The binder, an antibody Fv, covered a largely helical face of a bacterial plasmid stabilization protein, together with the edge of its N-terminal strand. This surface offered exposed backbone and a leucine patch bordered by charged and polar side chains.

Target sequence: MKILFSKKAEKYLASLPPRIALHILDRIQKIPEGDIKPLSGRKGEYRLRMGKYRVLFFIEKEDIYVVKIDTRGDIYKH

Starting design: VH: QVQLKESGPDLVQPSQTLSLTCTVSGFSLSSSQMHWVRQPPGKGLEWVGTLYSPTLIYYNSALKSRLSISRDTSKNQVFLKLSSLETEDTAMYYCTRLDIDSDSDNAVYYWGQGTSVTVSS VL: DIQMTQTTSSLSASLGDRVTFSCRASQDDSDWLNWYQQKPDGTVKLLIFYISKLHSGVPSRFSGSGSGTDYSLTIANLEQEDFATYFCQQLGVNQVTFGSGTKLEIK

The predicted pose of the binder on its target:
């Protein structure tokens, strides 16, 4: 199982304070542990929550693709 | 028990490529943050790079053009390749692991013993 | 790039003394600052992380403090094994920077 990051997710992590960013990375690396829910009506798409942060990812061929990371309450369209 | 052991050639020539291996045990490499750090003789510690995943890797800007870090999780190995070697690349090379517990806001750092590399004609 | 400055290259002290090491960051951008001990044989050991938290197994005579750009490591009641070189480090996601180190020598 590999965990792959989009450029958007990478850029967002680089913009955070190091302690927060590194804890988010640790939580992502421990998927499927944590507060994870599937997205309604979207097969293989999930969100992981860590405090106010939300990680959007999908699973394809047993690999995890981190699409974006944002704060809860932010409105982003696909 | 967590163990990290660096290995590779102890003597290489300028212009060649250095290839180092860090063999690990006692933890899941696929869920780990791995670093390479080096120390030239009589000098301080220098960060070489950090591997978070196959697509999330960061390098020291001074070395980036010559540097590649990768891993093979099935072999429990992390790799460092440094091309176009110079005598200034002579150093002790360490692999290290950062283990974070997000729930307890705690961290543990593990350091290998290091491997000595001399770049000389 | 963030620079970590340890202006004092060496300190002299006696057994039982209290000593303080100083480290200054070029930017106030990080809450993850570490302190390391390096023995004369080259062995490197994490002492303090998150500015002030003791790493597992580190004696309580070690303490860390600081904020903004200024950070300190203090050793109370120096023991023989404490004579070593001490490095600060700012840990970030895409950049890791060490100070140049301060060597503690027996007086």
């Amino acid at each position: 199982m590999k965990i792959l990051f989009s450029k958007k997710a990478e850029k967002y992590l680089a913009s955070l304070p190091p302690r927060i960013a590194l804890h988010i990375l640790d939580r992502i690396q421990k998927i499927p542990e944590g507060d994870i829910k599937p997205l309604s009506g979207r097969k293989g798409e999930y969100r992981l929550r860590m405090g106010k942060y939300r990680v959007l990812f999908f699973i394809e061929k047993e690999d995890i693709y981190v699409v974006k990371i944002d704060t809860r309450g932010d409105i982003y369209k696909h | 028990q967590v163990q990290l052991k660096e290995s590779g050639p102890d003597l290489v020539q300028p212009s060649q490529t250095l290839s180092l291996t860090c063999t690990v045990s006692g933890f899941s490499l696929s869920s780990s943050q791995m670093h390479w750090v080096r120390q030239p003789p009589g000098k301080g510690l220098e960060w070489v790079g950090t591997l978070y995943s196959p697509t999330l890797i960061y390098y020291n800007s001074a070395l980036k053009s010559r540097l590649s870090i990768s891993r093979d999780t099935s072999k429990n190995q992390v790799f460092l390749k440094l091309s176009s070697l110079e005598t200034e690349d002579t150093a002790m090379y360490y692999c290290t692991r950062l283990d974070i517990d997000s729930d307890s806001d705690n961290a543990v750092y593990y350091w290998g013993q290091g491997t000595s590399v001399t770049v000389s004609s | 790039d963030i620079q970590m400055t340890q202006t004092t290259s060496s300190l002299s002290a006696s057994l039982g003394d209290r000593v303080t090491f100083s480290c200054r960051a070029s930017q106030d951008d990080s809450d993850w600052l570490n302190w390391y001990q390096q023995k004369p044989d080259g062995t490197v050991k994490l002492l303090i992380f998150y500015i002030s938290k003791l790493h597992s197994g580190v004696p309580s005579r070690f303490s860390g403090s600081g904020s903004g750009t200024d950070y300190s490591l203090t050793i109370a009641n120096l023991e023989q094994e404490d004579f070593a070189t001490y490095f600060c480090q700012q840990l970030g996601v895409n950049q890791v920077t060490f100070g140049s180190g301060t060597k503690l020598e027996i007086k």

All structures, and every gain, loss or lack of change described here, were computed rather than measured. Binder residues are labelled HC (heavy chain) or LC (light chain) and numbered sequentially along each chain; unlabelled residues belong to the target. Each mutant was made from the template, the best design up to that point.

## Mutant 1

The substitutions were Y to D at HC position 58, which lay against E10, and Y to F at LC position 50, which touched R19 and hydrogen-bonded to H23. The mutant was predicted to bind far worse and could not be placed reliably. Repulsion from E10 or loss of the LC hydroxyl may have contributed.

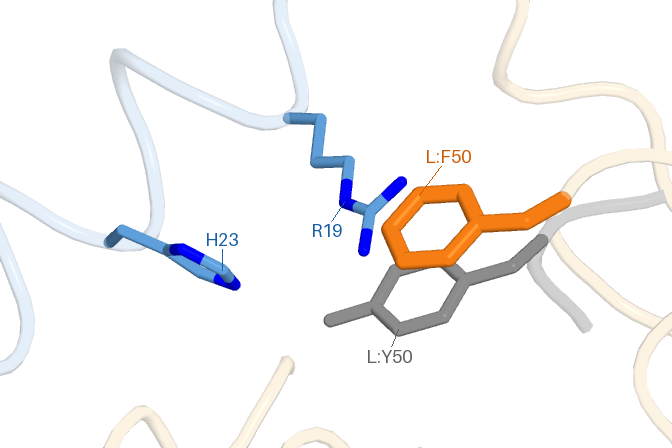
Y to F at LC position 50, with the old side chain gray, the new one orange, and target R19 and H23 blue. Only one of the repeated predictions is pictured each time, with dashes for its possible hydrogen bonds; the discussion ignores those that don't recur across predictions.

## Mutant 2

P to E at HC position 54 replaced a contact with K2 and L4, while D to Y at HC position 103 replaced the salt-bridge partner of R27. Predicted to bind better, this mutant became the template. HC E54 rested against K2, HC Y103 against R27, and HC Y58 gained a hydrogen bond to E10. An acid near lysine and a ring against arginine were both plausible benefits.

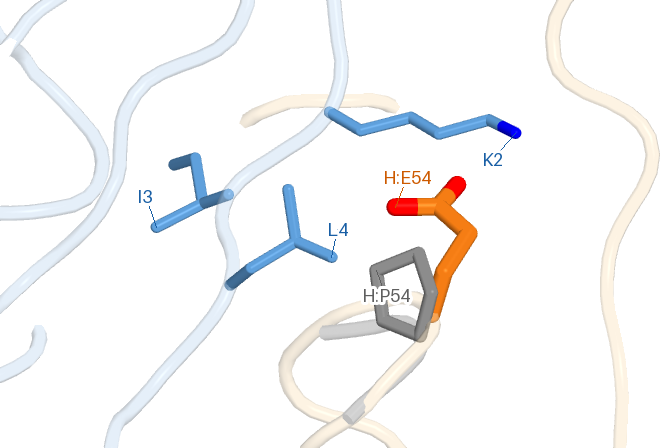
P to E at HC position 54, beside target K2, I3 and L4.

## Mutant 3

Y to D at HC position 52 accompanied Y to R at HC position 103. The first tyrosine had covered L22 and L25 and made a backbone hydrogen bond with Q29; the second had touched R27. Predicted binding was far worse, with no dependable structure. Placing a charge against leucines was a likely cost.

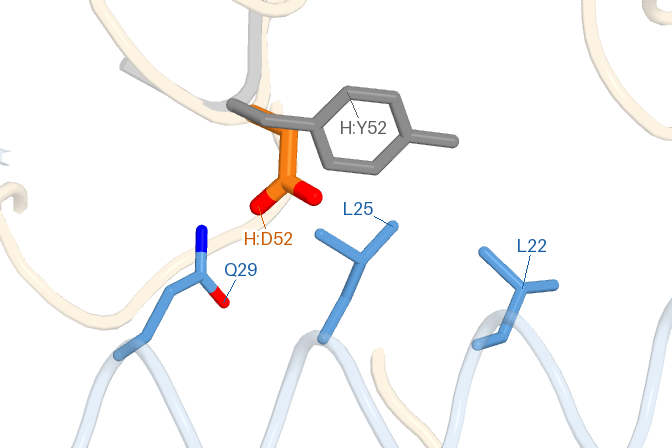
Y to D at HC position 52, overlaid on the earlier pose near target L22, L25 and Q29.

## Mutant 4

This mutant combined T to S at HC position 55, which touched L4 and bonded to the F5 backbone, with Y to L at HC position 58, which hydrogen-bonded to E10. It was predicted to bind far worse, and its placement was uncertain. Losing either the threonine methyl or the tyrosine's hydroxyl-bearing ring could have mattered.

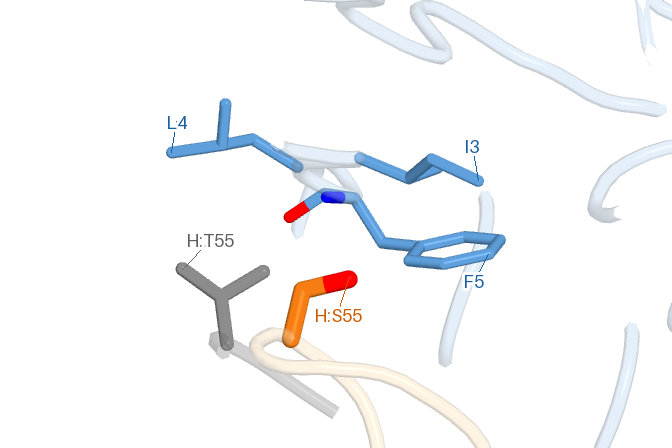
T to S at HC position 55, overlaid on the earlier pose near target I3, L4 and F5.

## Mutant 5

Q to T at HC position 33 changed a residue that only grazed L22, L25, D26 and Q29; D to Q at HC position 105 changed one salt-bridged to R19. The pair was predicted to bind better and was carried forward. HC T33 hydrogen-bonded to Q29 and HC D99 paired with K30, though close to the like-charged D26. These bonds perhaps outweighed the losses, as HC Q105 merely brushed H23 and R27 and HC S102 gave up a bond to D26.

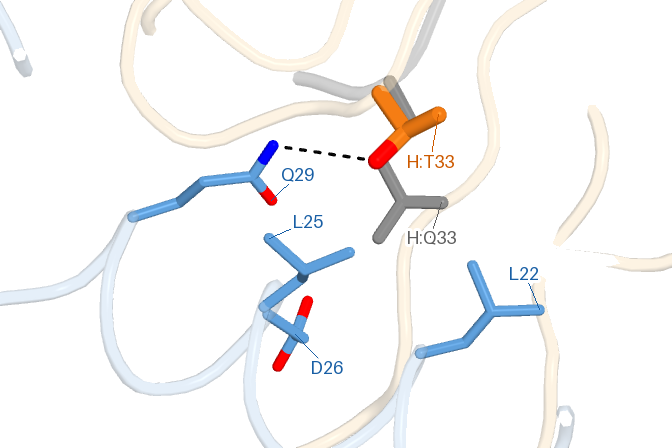
Q to T at HC position 33, among target L22, L25, D26 and Q29.

## Mutant 6

Q to D at the loosely engaged HC position 105 was paired with Y to H at LC position 50, which contacted R19 and hydrogen-bonded to H23. This mutant was predicted to bind better and became the template. HC D105 regained the R19 salt bridge and bonded to H23, while LC H50 kept only the R19 contact. HC D101 took over K30 from HC D99. The restored charge pair probably helped, although its effect was not isolated.

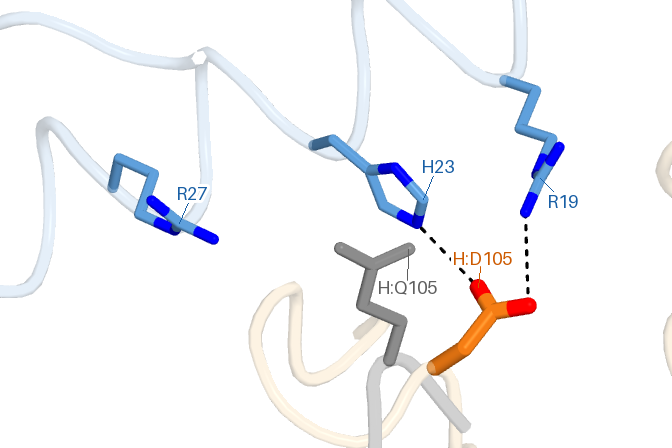
Q to D at HC position 105, near target R19, H23 and R27.

## Mutant 7

The substitutions were S to T at HC position 31, which lay against Q29, and E to P at HC position 54, which touched K2 and now bonded twice to the I3 backbone. Binding was predicted to be worse. HC T31 scarcely reached M1 and Q29, and HC P54 touched only L4. Proline lacks a backbone NH, which may have prevented pairing with the strand.

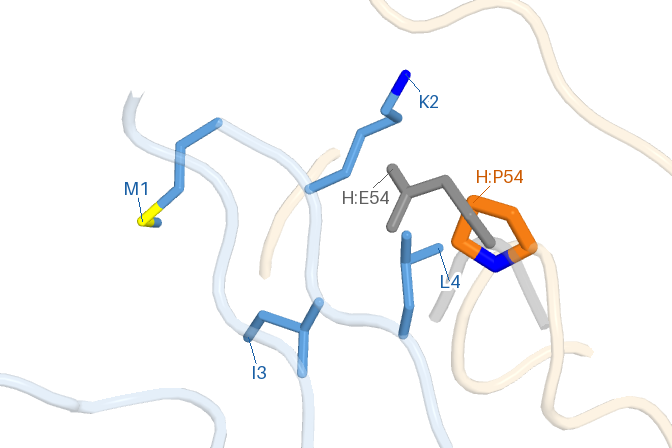
E to P at HC position 54, beside target K2, I3 and L4.

## Mutant 8

D to T at HC position 101 removed an acid paired with K30 and close to D26; Y to I at HC position 103 removed the ring against R27. The mutant was predicted to bind worse. HC I103 still met R27, but HC T101 made only glancing contacts and HC S102 lost a backbone bond with R27. The salt bridge may have been worth the nearby repulsion.

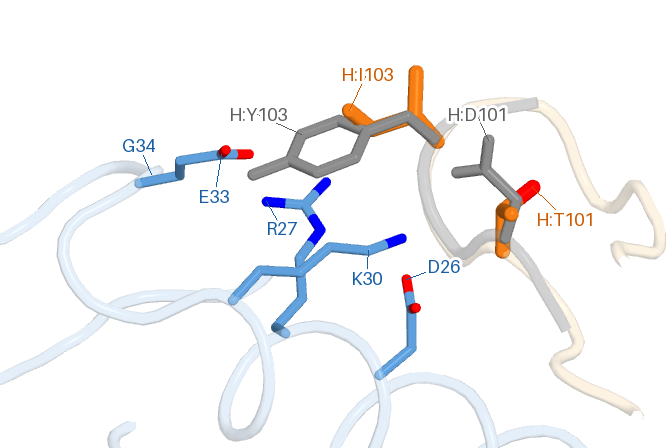
D to T at HC position 101 and Y to I at HC position 103, near target D26, R27 and K30.

## Mutant 9

S to D at HC position 30 came with Y to F at HC position 58. The serine had skimmed M1, I3 and Q29, and the tyrosine by now hardly reached E10. Predicted binding was worse. HC D30 grazed M1 and HC F58 lay against E10, contacts that did not explain the decline.

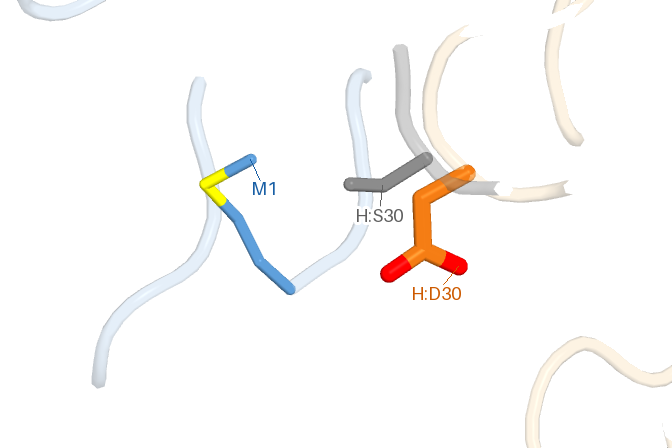
S to D at HC position 30, near target M1.

## Mutant 10

S to G at the peripheral HC position 30 was combined with E to D at HC position 54, the partner of K2 and I3. This design was predicted to bind worse. HC G30 brushed I3, while HC D54 kept K2 and one bond to I3 but lost the backbone-to-backbone bond. Poorer strand pairing or glycine's flexibility could have been responsible.

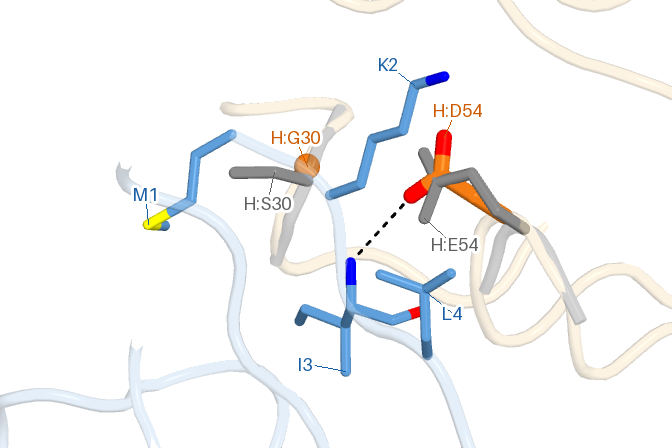
S to G at HC position 30 and E to D at HC position 54, beside target M1 to L4.

## Mutant 11

S to L at HC position 31 altered a contact with Q29, and Y to K at HC position 52 replaced the ring over L22 and L25. The result was predicted to bind far worse and yielded no trustworthy pose. Together with mutant 3, this suggested that the leucine patch tolerated neither charge, although both mutants carried second substitutions.

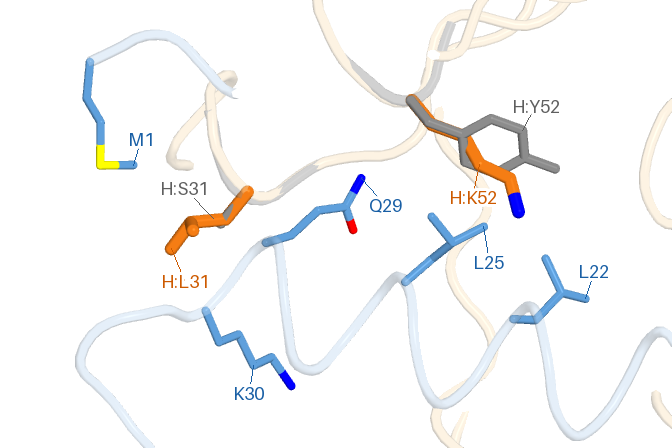
S to L at HC position 31 and Y to K at HC position 52, overlaid on the earlier pose near target L22, L25 and Q29.

## Mutant 12

Here T to V at HC position 33, which hydrogen-bonded to Q29, joined I to T at HC position 100, which covered L22 and H23. Binding was predicted to be far worse, and the new contacts were uncertain. Valine cannot form that side-chain bond and threonine offers less nonpolar surface, so either may have suited its site poorly.

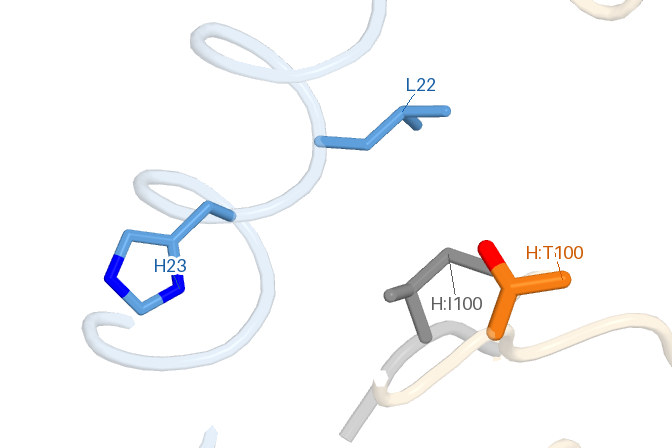
I to T at HC position 100, near target L22 and H23.

## Mutant 13

T to F at HC position 55 replaced the partner of L4 and F5, and D to Y at HC position 105 that of R19 and H23. The mutant was predicted to bind far worse. HC F55 lay on K2 and L4 and HC Y105 on H23, but the R19 salt bridge and hydrogen bonds to F5, H23 and I3 were lost. Aromatic packing apparently could not compensate.

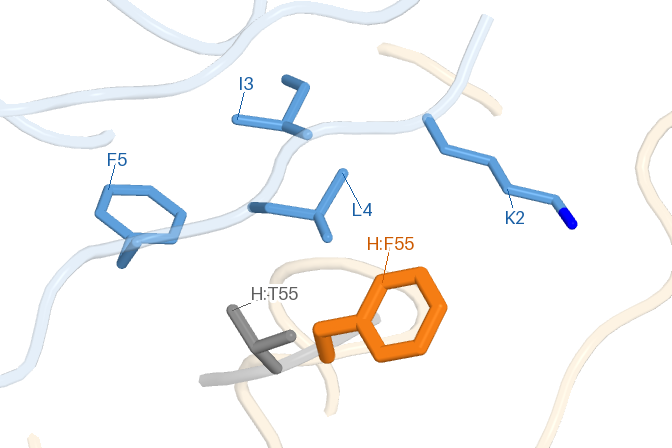
T to F at HC position 55, beside target K2 to F5.

## Mutant 14

D to T at HC position 99, an acid close to D26, accompanied Y to R at HC position 103, which rested on R27. The mutant was predicted to bind about equally well, and the template was kept. HC T99 only grazed D26, while HC R103 sat near R27, perhaps trading one repulsion for another. This tolerance of arginine pointed to HC position 52 as the larger problem in mutant 3.

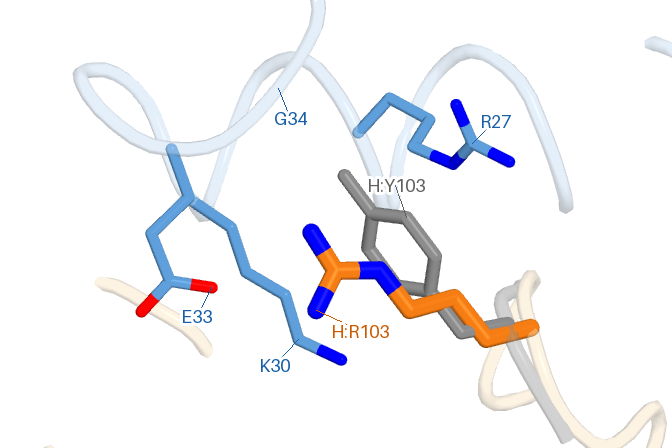
Y to R at HC position 103, near target R27, K30 and E33.

## Mutant 15

The substitutions were E to Q at HC position 54, which engaged K2 and I3, and I to M at HC position 100, which covered L22 and H23. Predicted binding was worse. HC Q54 kept K2 and one bond to I3 but lost the backbone pairing, and HC M100 touched only H23. Either loss could have accounted for the decline.

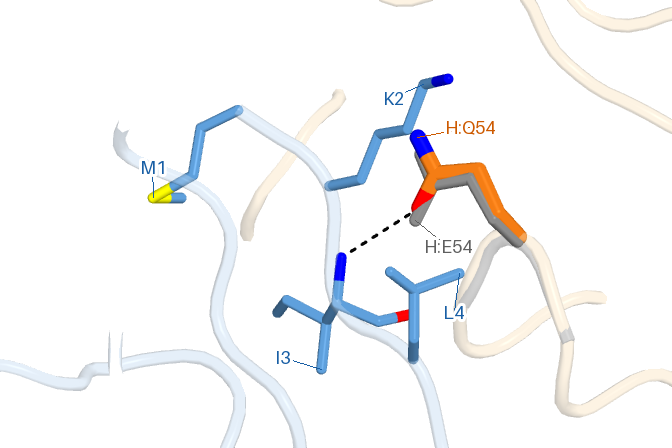
E to Q at HC position 54, beside target K2, I3 and L4.

## Mutant 16

S to T at HC position 30, on the interface fringe, was paired with D to Y at HC position 101, the salt-bridge partner of K30. The mutant was predicted to bind far worse and had no reliable pose. As in mutant 8, losing the acid may have hurt, here perhaps compounded by bulk.

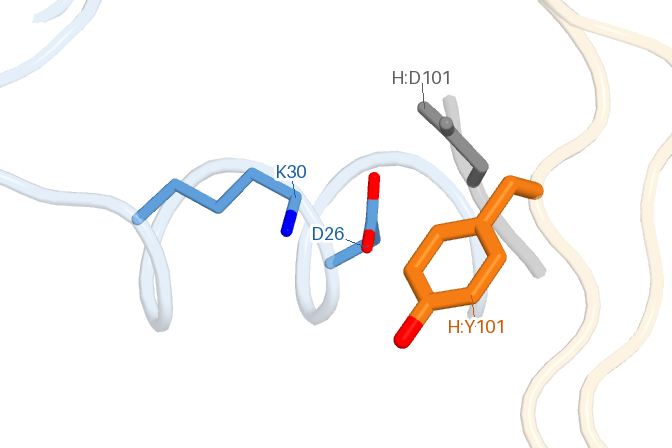
D to Y at HC position 101, near target D26 and K30.

## Final design

Mutant 6 was the best design overall and was predicted to bind far better than the start, with a confidently modelled interface. It carried Q to T at HC position 33, P to E at HC position 54, D to Y at HC position 103 and Y to H at LC position 50.

Final sequence: VH: QVQLKESGPDLVQPSQTLSLTCTVSGFSLSSSTMHWVRQPPGKGLEWVGTLYSETLIYYNSALKSRLSISRDTSKNQVFLKLSSLETEDTAMYYCTRLDIDSYSDNAVYYWGQGTSVTVSS VL: DIQMTQTTSSLSASLGDRVTFSCRASQDDSDWLNWYQQKPDGTVKLLIFHISKLHSGVPSRFSGSGSGTDYSLTIANLEQEDFATYFCQQLGVNQVTFGSGTKLEIK

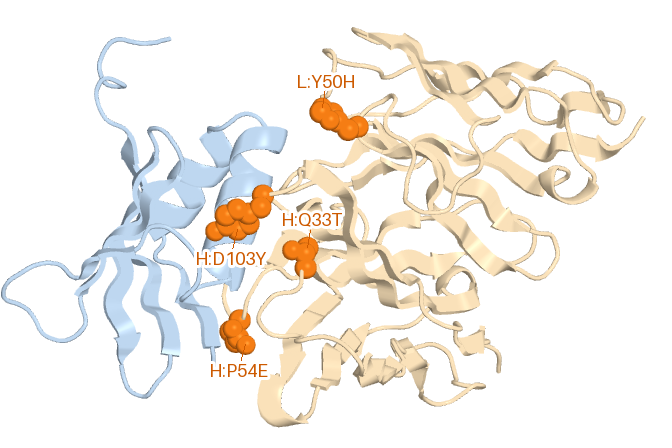
The final complex, with the target pale blue, the binder pale orange and side chains differing from the start as orange spheres.

Because substitutions came in pairs, preferences at single positions remained inferences. Over L22, L25 and H23, the predictions favored aromatic or branched nonpolar side chains, namely HC Y52 and HC I100. Along the strand they favored HC E54 and HC T55, which hydrogen-bonded to the target backbone. Around the leucine patch they favored a small hydroxyl side chain at HC position 33 for Q29 and acids at HC positions 101 and 105 for K30 and R19, while HC position 103 appeared more tolerant. They disfavored charge at HC position 52, proline at HC position 54, replacement of HC Y58, and bulky rings in place of hydrogen bonds to the strand or the salt bridges to R19 and K30.